Target, a YqcC-like domain-containing protein from Enterobacterales: MTPEQLITQRLEQVEAVLREHDLWQSTPPDPSAFDSREPFCLDTLEPLQWLQWVLIPRMHALIAARHPLPQNFAVAPYYEVALVPDQPGVAPLLLTLRQLDALLKDAAV

Starting nanobody binder, numbered sequentially: QLQLVETGGGLVKPGGSLRLSCVVSGFISINYAMAWVRQAPGKELEWVSDIWPLFGLTYYADSVKGRFTISTDNAKNTLYLQMSSLKPEDTAVYYCARGGGGTPSGAAYWGQGTQVTVSS

Structure prediction before any mutation:
């Protein structure tokens, strides 16, 4: 499979993990929440909201535009600090995010 | 209410330079890609360049590579297109655009445009 196909599969797995553990939201945040000046929208979005409503759709859009993939982008380190490790769904989510980061690093070669 | 306002267009001779500005109401968020799109008289819209701040990436159409540079200044909430070595075929209305929130679709918000005319 191409790097883009592997990353798409991993993004779908992130969504699946969130859904499986009732962490996937059906209603989007208020549109103003996306206009944060803070990284990861720290003042307006919860960490998993930023993952669902910003990161996942932006990565899909980048792949759909057929643009080259980012070289120095990693997301797992933020979630390793921001999430409580023993909560249901967090361990499989962190594993999946580490796999996503590894695919992005390999694609940059 | 998101608003995008383009300025900096005008009449310039071939080989000249212009810098277009797009002021964003509020601020430029790292979470959204932004783009320049142009429309020449009687032609379809043409994507020119985009910037993806979340990923640190910029892209250009082949017709403008090496001549145009996209950038942002977050302190001024402004997207720029620096144009150099301008050609008559660069004559168009230039629009800035921003993608929507959680949708995969293209640009969701557009400015009113600024006219660039390259003529002797």
């Amino acid at each position: 499979m191409t790097p883009e196909q592997l990353i798409t599969q991993r993004l779908e797995q992130v969504e699946a993990v969130l859904r499986e553990h009732d962490l996937w939201q059906s209603t989007p945040p208020d549109p103003s929440a996306f206009d944060s000046r803070e990284p990861f929208c720290l003042d307006t979005l919860e960490p998993l909201q930023w993952l669902q409503w910003v990161l996942i759709p932006r990565m899909h859009a980048l792949i759909a535009a057929r643009h080259p993939l980012p070289q120095n982008f990693a997301v797992a380190p933020y979630y390793e600090v921001a999430l409580v490790p023993d909560q249901p769904g967090v361990a499989p989510l962190l594993l999946t995010l580490r796999q996503l980061d590894a695919l992005l690093k390999d694609a940059a070669v | 209410q998101l608003q995008l306002v383009e300025t900096g267009g005008g009449l310039v001779k071939p080989g000249g330079s212009l810098r277009l500005s797009c002021v964003v109401s509020g601020f430029i968020s790292i979470n959204y890609a932004m783009a320049w799109v142009r429309q020449a008289p009687g032609k379809e819209l043409e994507w020119v360049s985009d910037i993806w701040p979340l990923f640190g990436l910029t892209y250009y159409a082949d017709s403008v590579k090496g001549r145009f540079t996209i950038s942002t200044d977050n302190a001024k909430n402004t997207l720029y297109l620096q144009m150099s070595s301008l050609k008559p075929e660069d004559t168009a209305v230039y629009y800035c655009a921003r993608g929507g929130g959680g949708t995969p679709s293209g640009a969701a918000y557009w400015g009113q445009g600024t006219q660039v005319t390259v003529s002797s």

None of these binders was made or tested; all structures and binding effects are computed predictions.

## Round 1

What do you expect W52I/F55Y to do to target engagement?

Prediction: Probably much weaker engagement. In the starting design, our first reference, binder Trp52 lies against target Ala61, Leu62 and His67, while binder Phe55 meets a largely nonpolar patch including Met59, Leu62 and Phe73. The variant has no reliable pose. Losing the indole or burying a hydroxyl could each be responsible.

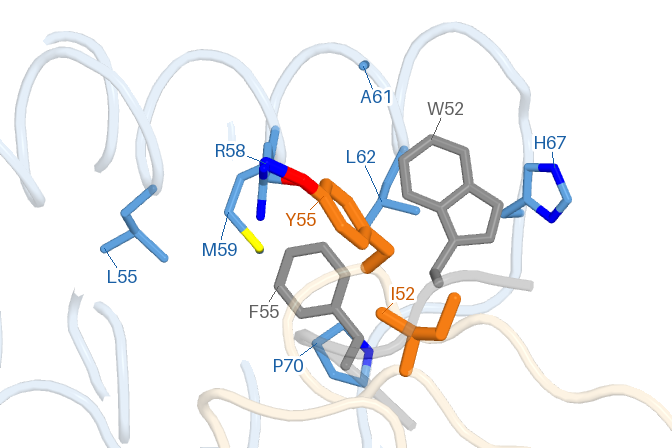
W52I/F55Y near target Met59, Leu62 and His67, with old side chains gray, new ones orange and target residues blue. Here and below, any dashes link polar atoms that lie close in one sampled model; only those that persist from model to model count as bonds in the text.

## Round 2

Is binding better after L57A, or not?

Prediction: Better, yes. Binder Leu57 in CDR2 rests on target Pro70, whereas alanine makes no lasting contact, so the contacts do not explain the gain. L57A joins the reference.

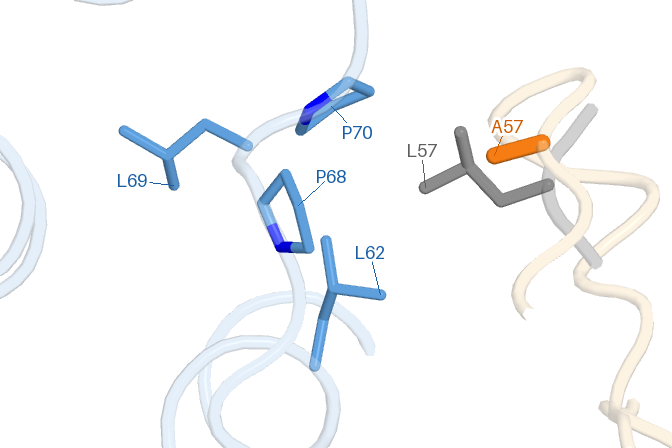
L57A near target Pro68, Leu69 and Pro70.

## Round 3

A quick check on Y32H/A57Q: gain, loss or wash?

Prediction: A large loss. Binder Tyr32 lies against target Phe34 and Arg58, but histidine only grazes Phe34 and Asp35. Binder Gln57 reaches target Pro70 and hydrogen-bonds to the Pro68 backbone. The pose shifts, and binder Asn31 changes partners. New hydrogen bonds apparently do not offset the disruption, and the reference stands.

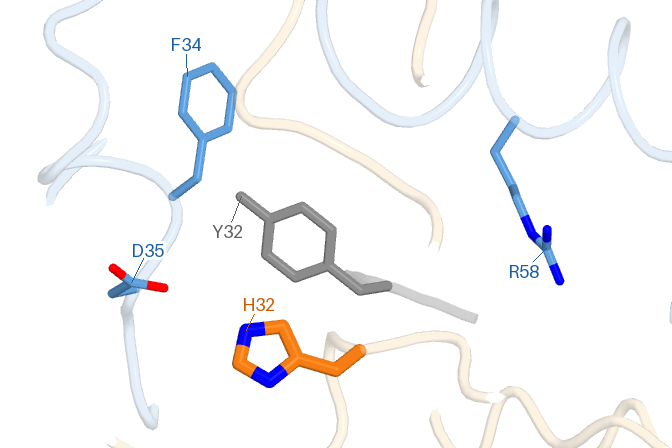
Y32H beside target Phe34, Asp35 and Arg58.

## Round 4

Would F55L be a step backward for this binder?

Prediction: Yes, binding worsens sharply. Binder Phe55 touches target Arg58, Met59, Leu62, Pro70 and Phe73; with leucine, the binder cannot be placed confidently. This lone substitution suggests that the patch needs a broad, flat ring as well as hydrophobicity. Phe55 stays.

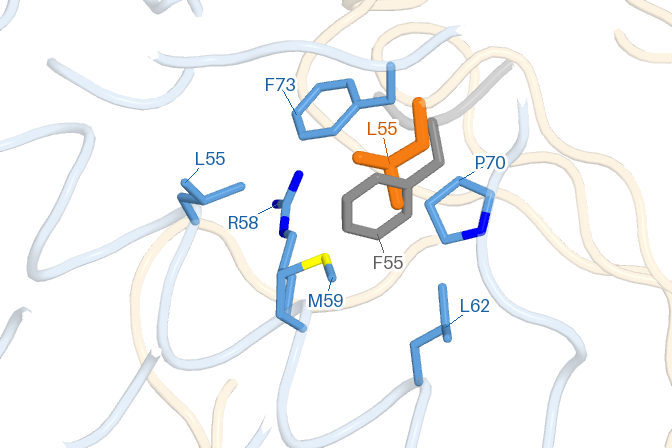
F55L among target Met59, Leu62, Pro70 and Phe73.

## Round 5

Briefly, what does G102P/T103G do to binding?

Prediction: Little or nothing. In CDR3, binder Pro102 settles against target Phe34, Val54 and Arg58, where glycine made only glancing contact. Meanwhile, binder Thr103's packing against target Phe34 disappears, and binder Asn31 loses hydrogen bonds to target Trp50 and Arg58. These changes may cancel. The reference is unchanged.

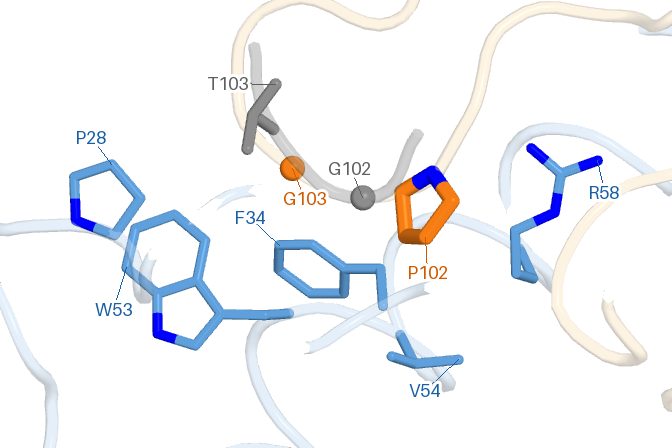
G102P/T103G near target Phe34, Trp53, Val54 and Arg58.

## Round 6

How should Y32W/F55Y affect target engagement?

Prediction: It probably weakens greatly. Both substitutions enlarge binder rings that touch target Arg58, no dependable pose emerges, and the pair is dropped. F55Y also featured in round 1, hinting that its hydroxyl suits the nonpolar patch poorly, though it is never tried alone.

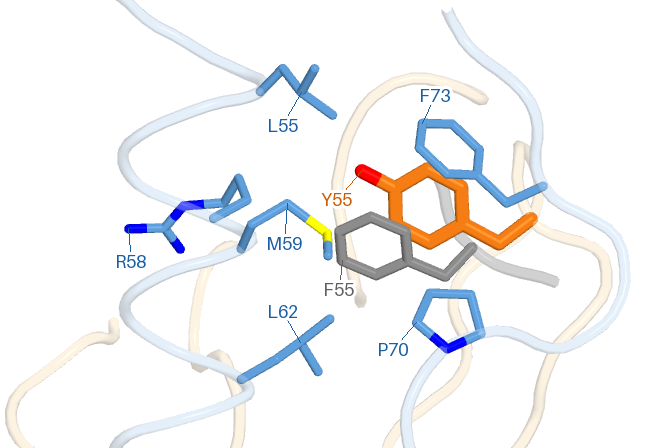
F55Y among target Arg58, Met59, Leu62 and Phe73.

## Round 7

Does Y32W/L54I make binding better, or not?

Prediction: Yes, better. Binder Trp32 keeps tyrosine's contact with target Arg58 but not Phe34, and binder Ile54, like leucine, meets target Trp50 and Arg58. Binder Ile28 takes over from Phe27 against target Asp35 and Arg37, while binder Asn31 gains a hydrogen bond to the target's Ser36 backbone. An indole may suit arginine's flat, charged end, but neither substitution is isolated. Both enter the reference.

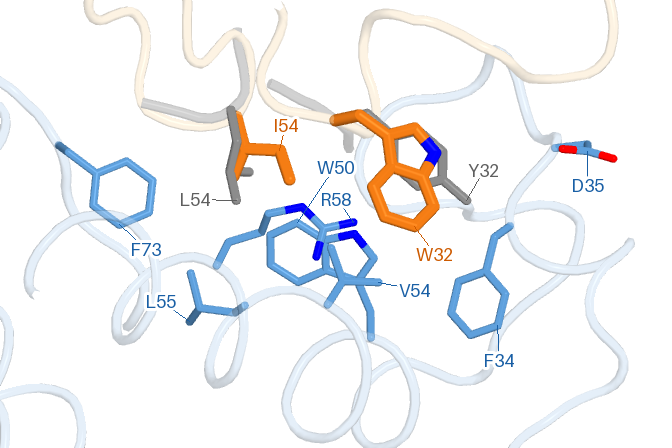
Y32W/L54I near target Phe34, Trp50 and Arg58.

## Round 8

Is N31V/Y59T a gain, a loss or a wash?

Prediction: A heavy loss. Valine cannot reproduce binder Asn31's side-chain hydrogen bonds to the target backbone at Phe34 and Ser36. Threonine is probably too short to replace binder Tyr59 against target Leu62, His67 and Pro68. No trustworthy pose is found, and the reference holds.

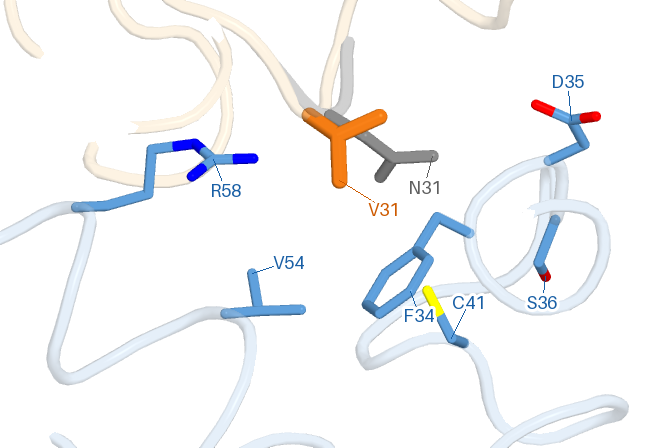
N31V laid onto the earlier design's pose, near target Phe34, Ser36 and Val54.

## Round 9

Would D50N/F55P set this binder back?

Prediction: Yes, a long way. Binder Asp50 hydrogen-bonds to target His67, and asparagine removes its charge. Proline removes the binder's Phe55 ring and may distort CDR2. The variant's placement is uncertain, and neither substitution is kept.

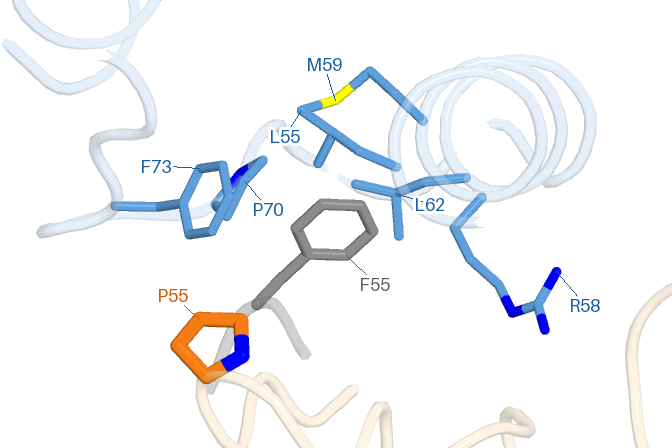
F55P laid onto the earlier design's pose, near target Met59, Leu62 and Phe73.

## Round 10

In short, what does N31V/D50Q mean for binding?

Prediction: It impairs it severely. Binder position 31 again loses its polar side chain, while glutamine, longer than Asp50 and neutral, may spoil the hydrogen bond to target His67. There is no convincing pose to check this against. The pair is discarded.

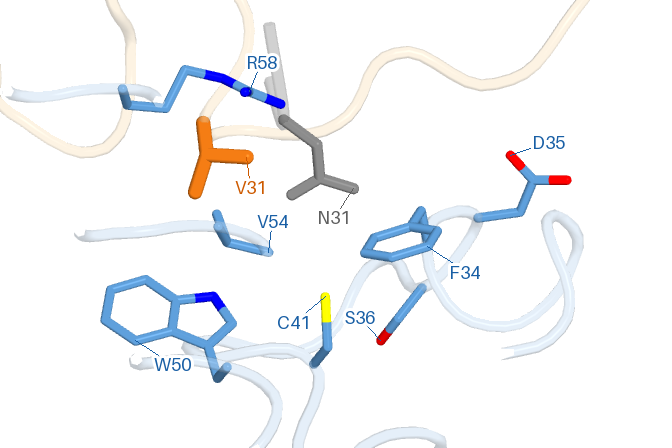
N31V overlaid on the earlier design's pose, beside target Phe34, Ser36 and Trp50.

## Round 11

What consequence do you predict for engagement after Y59M?

Prediction: Probably far weaker engagement. Binder Met59 still touches target His67 and Pro68, but lacks tyrosine's contact with Leu62 and its hydrogen bond to the Pro68 backbone. Binder Asp50 also loses its packing against target His67. A flexible chain seems a poor replacement for a rigid ring with a hydroxyl, so Tyr59 stays.

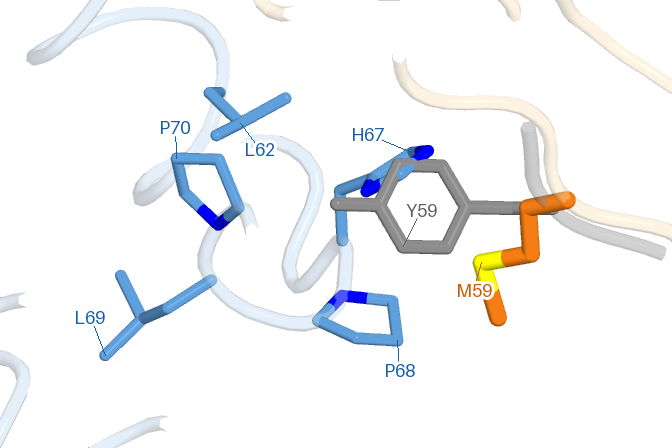
Y59M beside target Leu62, His67 and Pro68.

## Round 12

After N31V/A57V, is binding better or not?

Prediction: It is better. Binder Val31 trades asparagine's hydrogen bonds for nonpolar contact with target Phe34 and Val54. Binder Val57 rests on target Pro70, which alanine only brushed, and binder Phe27 replaces Ile28 against the target's Asp35 to Arg37 loop.

Compact hydrophobic side chains may fit both sites, though the credit cannot be divided. The result also suggests that Y59T and D50Q drove the losses in rounds 8 and 10. Both valines join the reference.

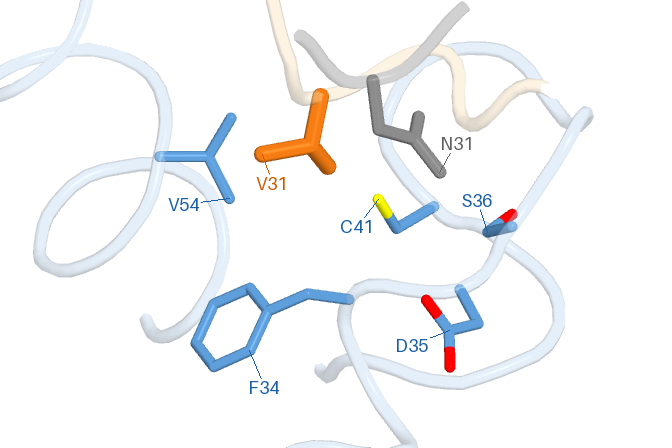
N31V near target Phe34, Cys41 and Val54.

## Round 13

Gain, loss or wash: which is I54V/G101L?

Prediction: A large loss. Valine trims binder Ile54, which lies against target Trp50 and Arg58. Leucine adds bulk where binder Gly101 skims target Ala65 and His67. Lost packing or a crowded CDR3 could explain why no reliable pose forms. The reference remains.

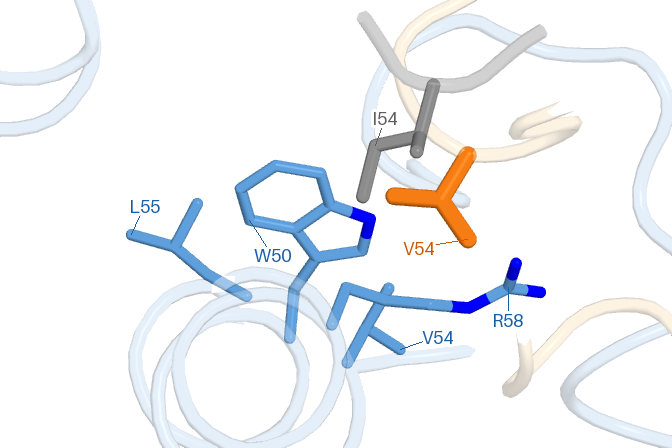
I54V beside target Trp50 and Arg58.

## Round 14

Would V31A/G102L be a step backward?

Prediction: Yes, binding worsens greatly. Binder Ala31 only grazes target Phe34 and Arg58, giving up valine's packing, and binder Ile30 loses its backbone hydrogen bond to target Ser36. Binder Leu102 meets target His67 more fully than glycine did, apparently without compensating. Neither substitution is retained.

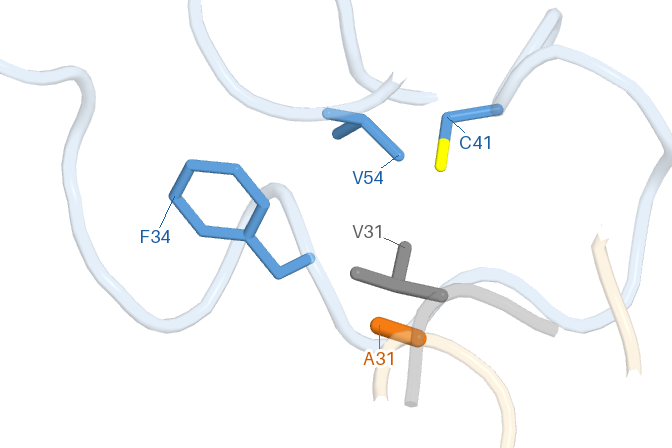
V31A near target Phe34, Cys41 and Val54.

## Round 15

Briefly, how does I28E/D50L affect binding?

Prediction: It impairs it badly. Binder Ile28 hardly reaches target Arg37, and glutamate could in principle pair with that charge. Leucine, however, cannot make binder Asp50's hydrogen bond to target His67, which seems the likelier problem. The pose is unresolved, and the reference stands.

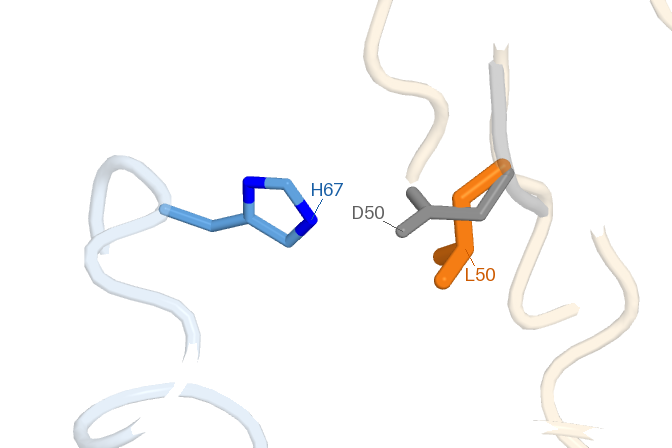
D50L laid onto the earlier design's pose, beside target His67.

## Round 16

What should happen to engagement with D50H/G102R?

Prediction: It probably becomes much weaker. Near target His67, the binder loses the negative charge of Asp50 and gains a bulky positive side chain in place of Gly102. Charge or crowding may be responsible, but no dependable pose shows which. The pair is dropped.

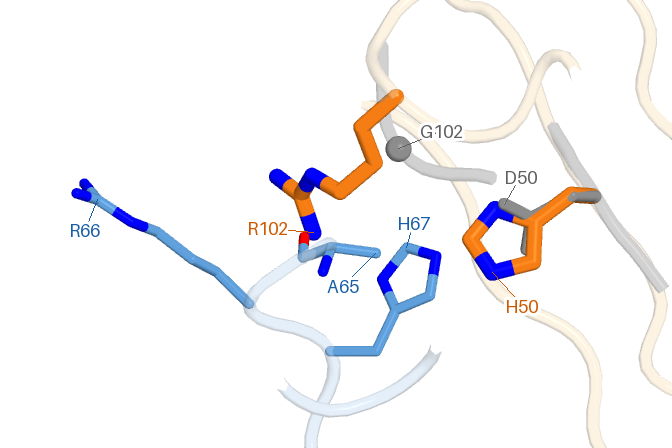
D50H/G102R overlaid on the earlier design's pose, near target Ala65, Arg66 and His67.

## Round 17

Is binding better after I30L/F55L, or not?

Prediction: No, it is far worse. Binder Ile30 touches target Arg37 and shares a backbone hydrogen bond with Ser36, while binder Phe55 covers the nonpolar patch. The variant cannot be placed reliably and is set aside. F55L alone was damaging in round 4, so I30L's own effect is unknown.

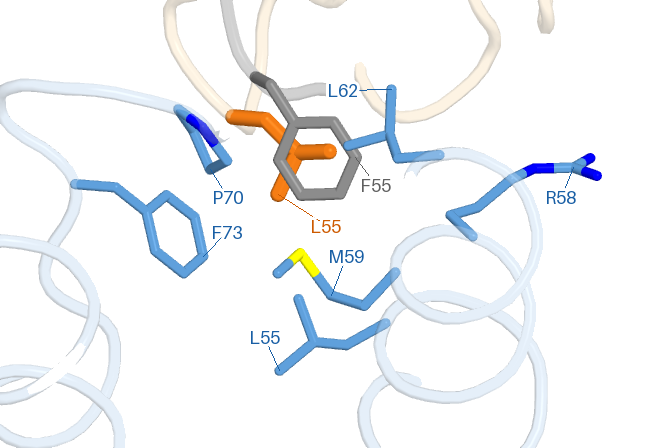
F55L among target Leu55, Met59, Leu62 and Phe73.

## What this target wants

The best design carries N31V/Y32W/L54I/L57V relative to the start. It is predicted to bind far better, with a confidently modelled interface.

Final sequence: QLQLVETGGGLVKPGGSLRLSCVVSGFISIVWAMAWVRQAPGKELEWVSDIWPIFGVTYYADSVKGRFTISTDNAKNTLYLQMSSLKPEDTAVYYCARGGGGTPSGAAYWGQGTQVTVSS

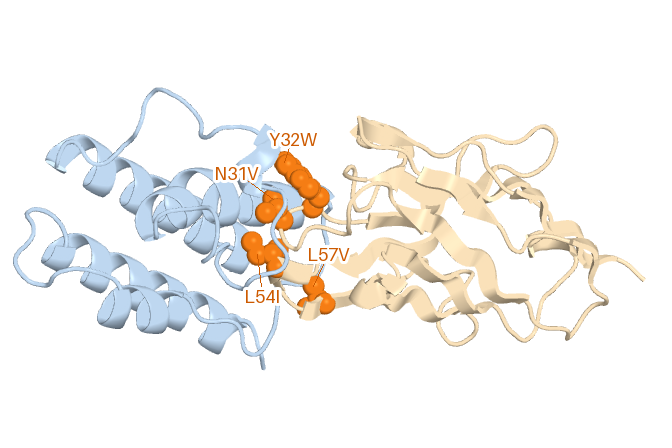
The final complex, with the target pale blue, the binder pale orange and side chains that differ from the start as orange spheres.

The predictions favor an aromatic CDR2. The clearest cases are binder Phe55, on the patch around target Leu62 and Phe73, and binder Tyr59, which combines packing with a hydrogen bond to the target's Pro68 backbone. Paired substitutions also support keeping binder Asp50 and Trp52 beside target His67.

Around that core, again on paired evidence, they favor binder Trp32 and Ile54 against target Arg58, binder Val31 against target Phe34 and Val54, and binder Val57 beside target Pro70. Small size appears useful at position 57, where even alanine outperforms leucine.

They argue against replacing binder Phe55, even with leucine or tyrosine, and against giving up Tyr59 or Asp50. Variants that shrink binder Val31 or Ile54, or put long side chains at Gly101 or Gly102, are also predicted to bind much worse, although those effects are never separated.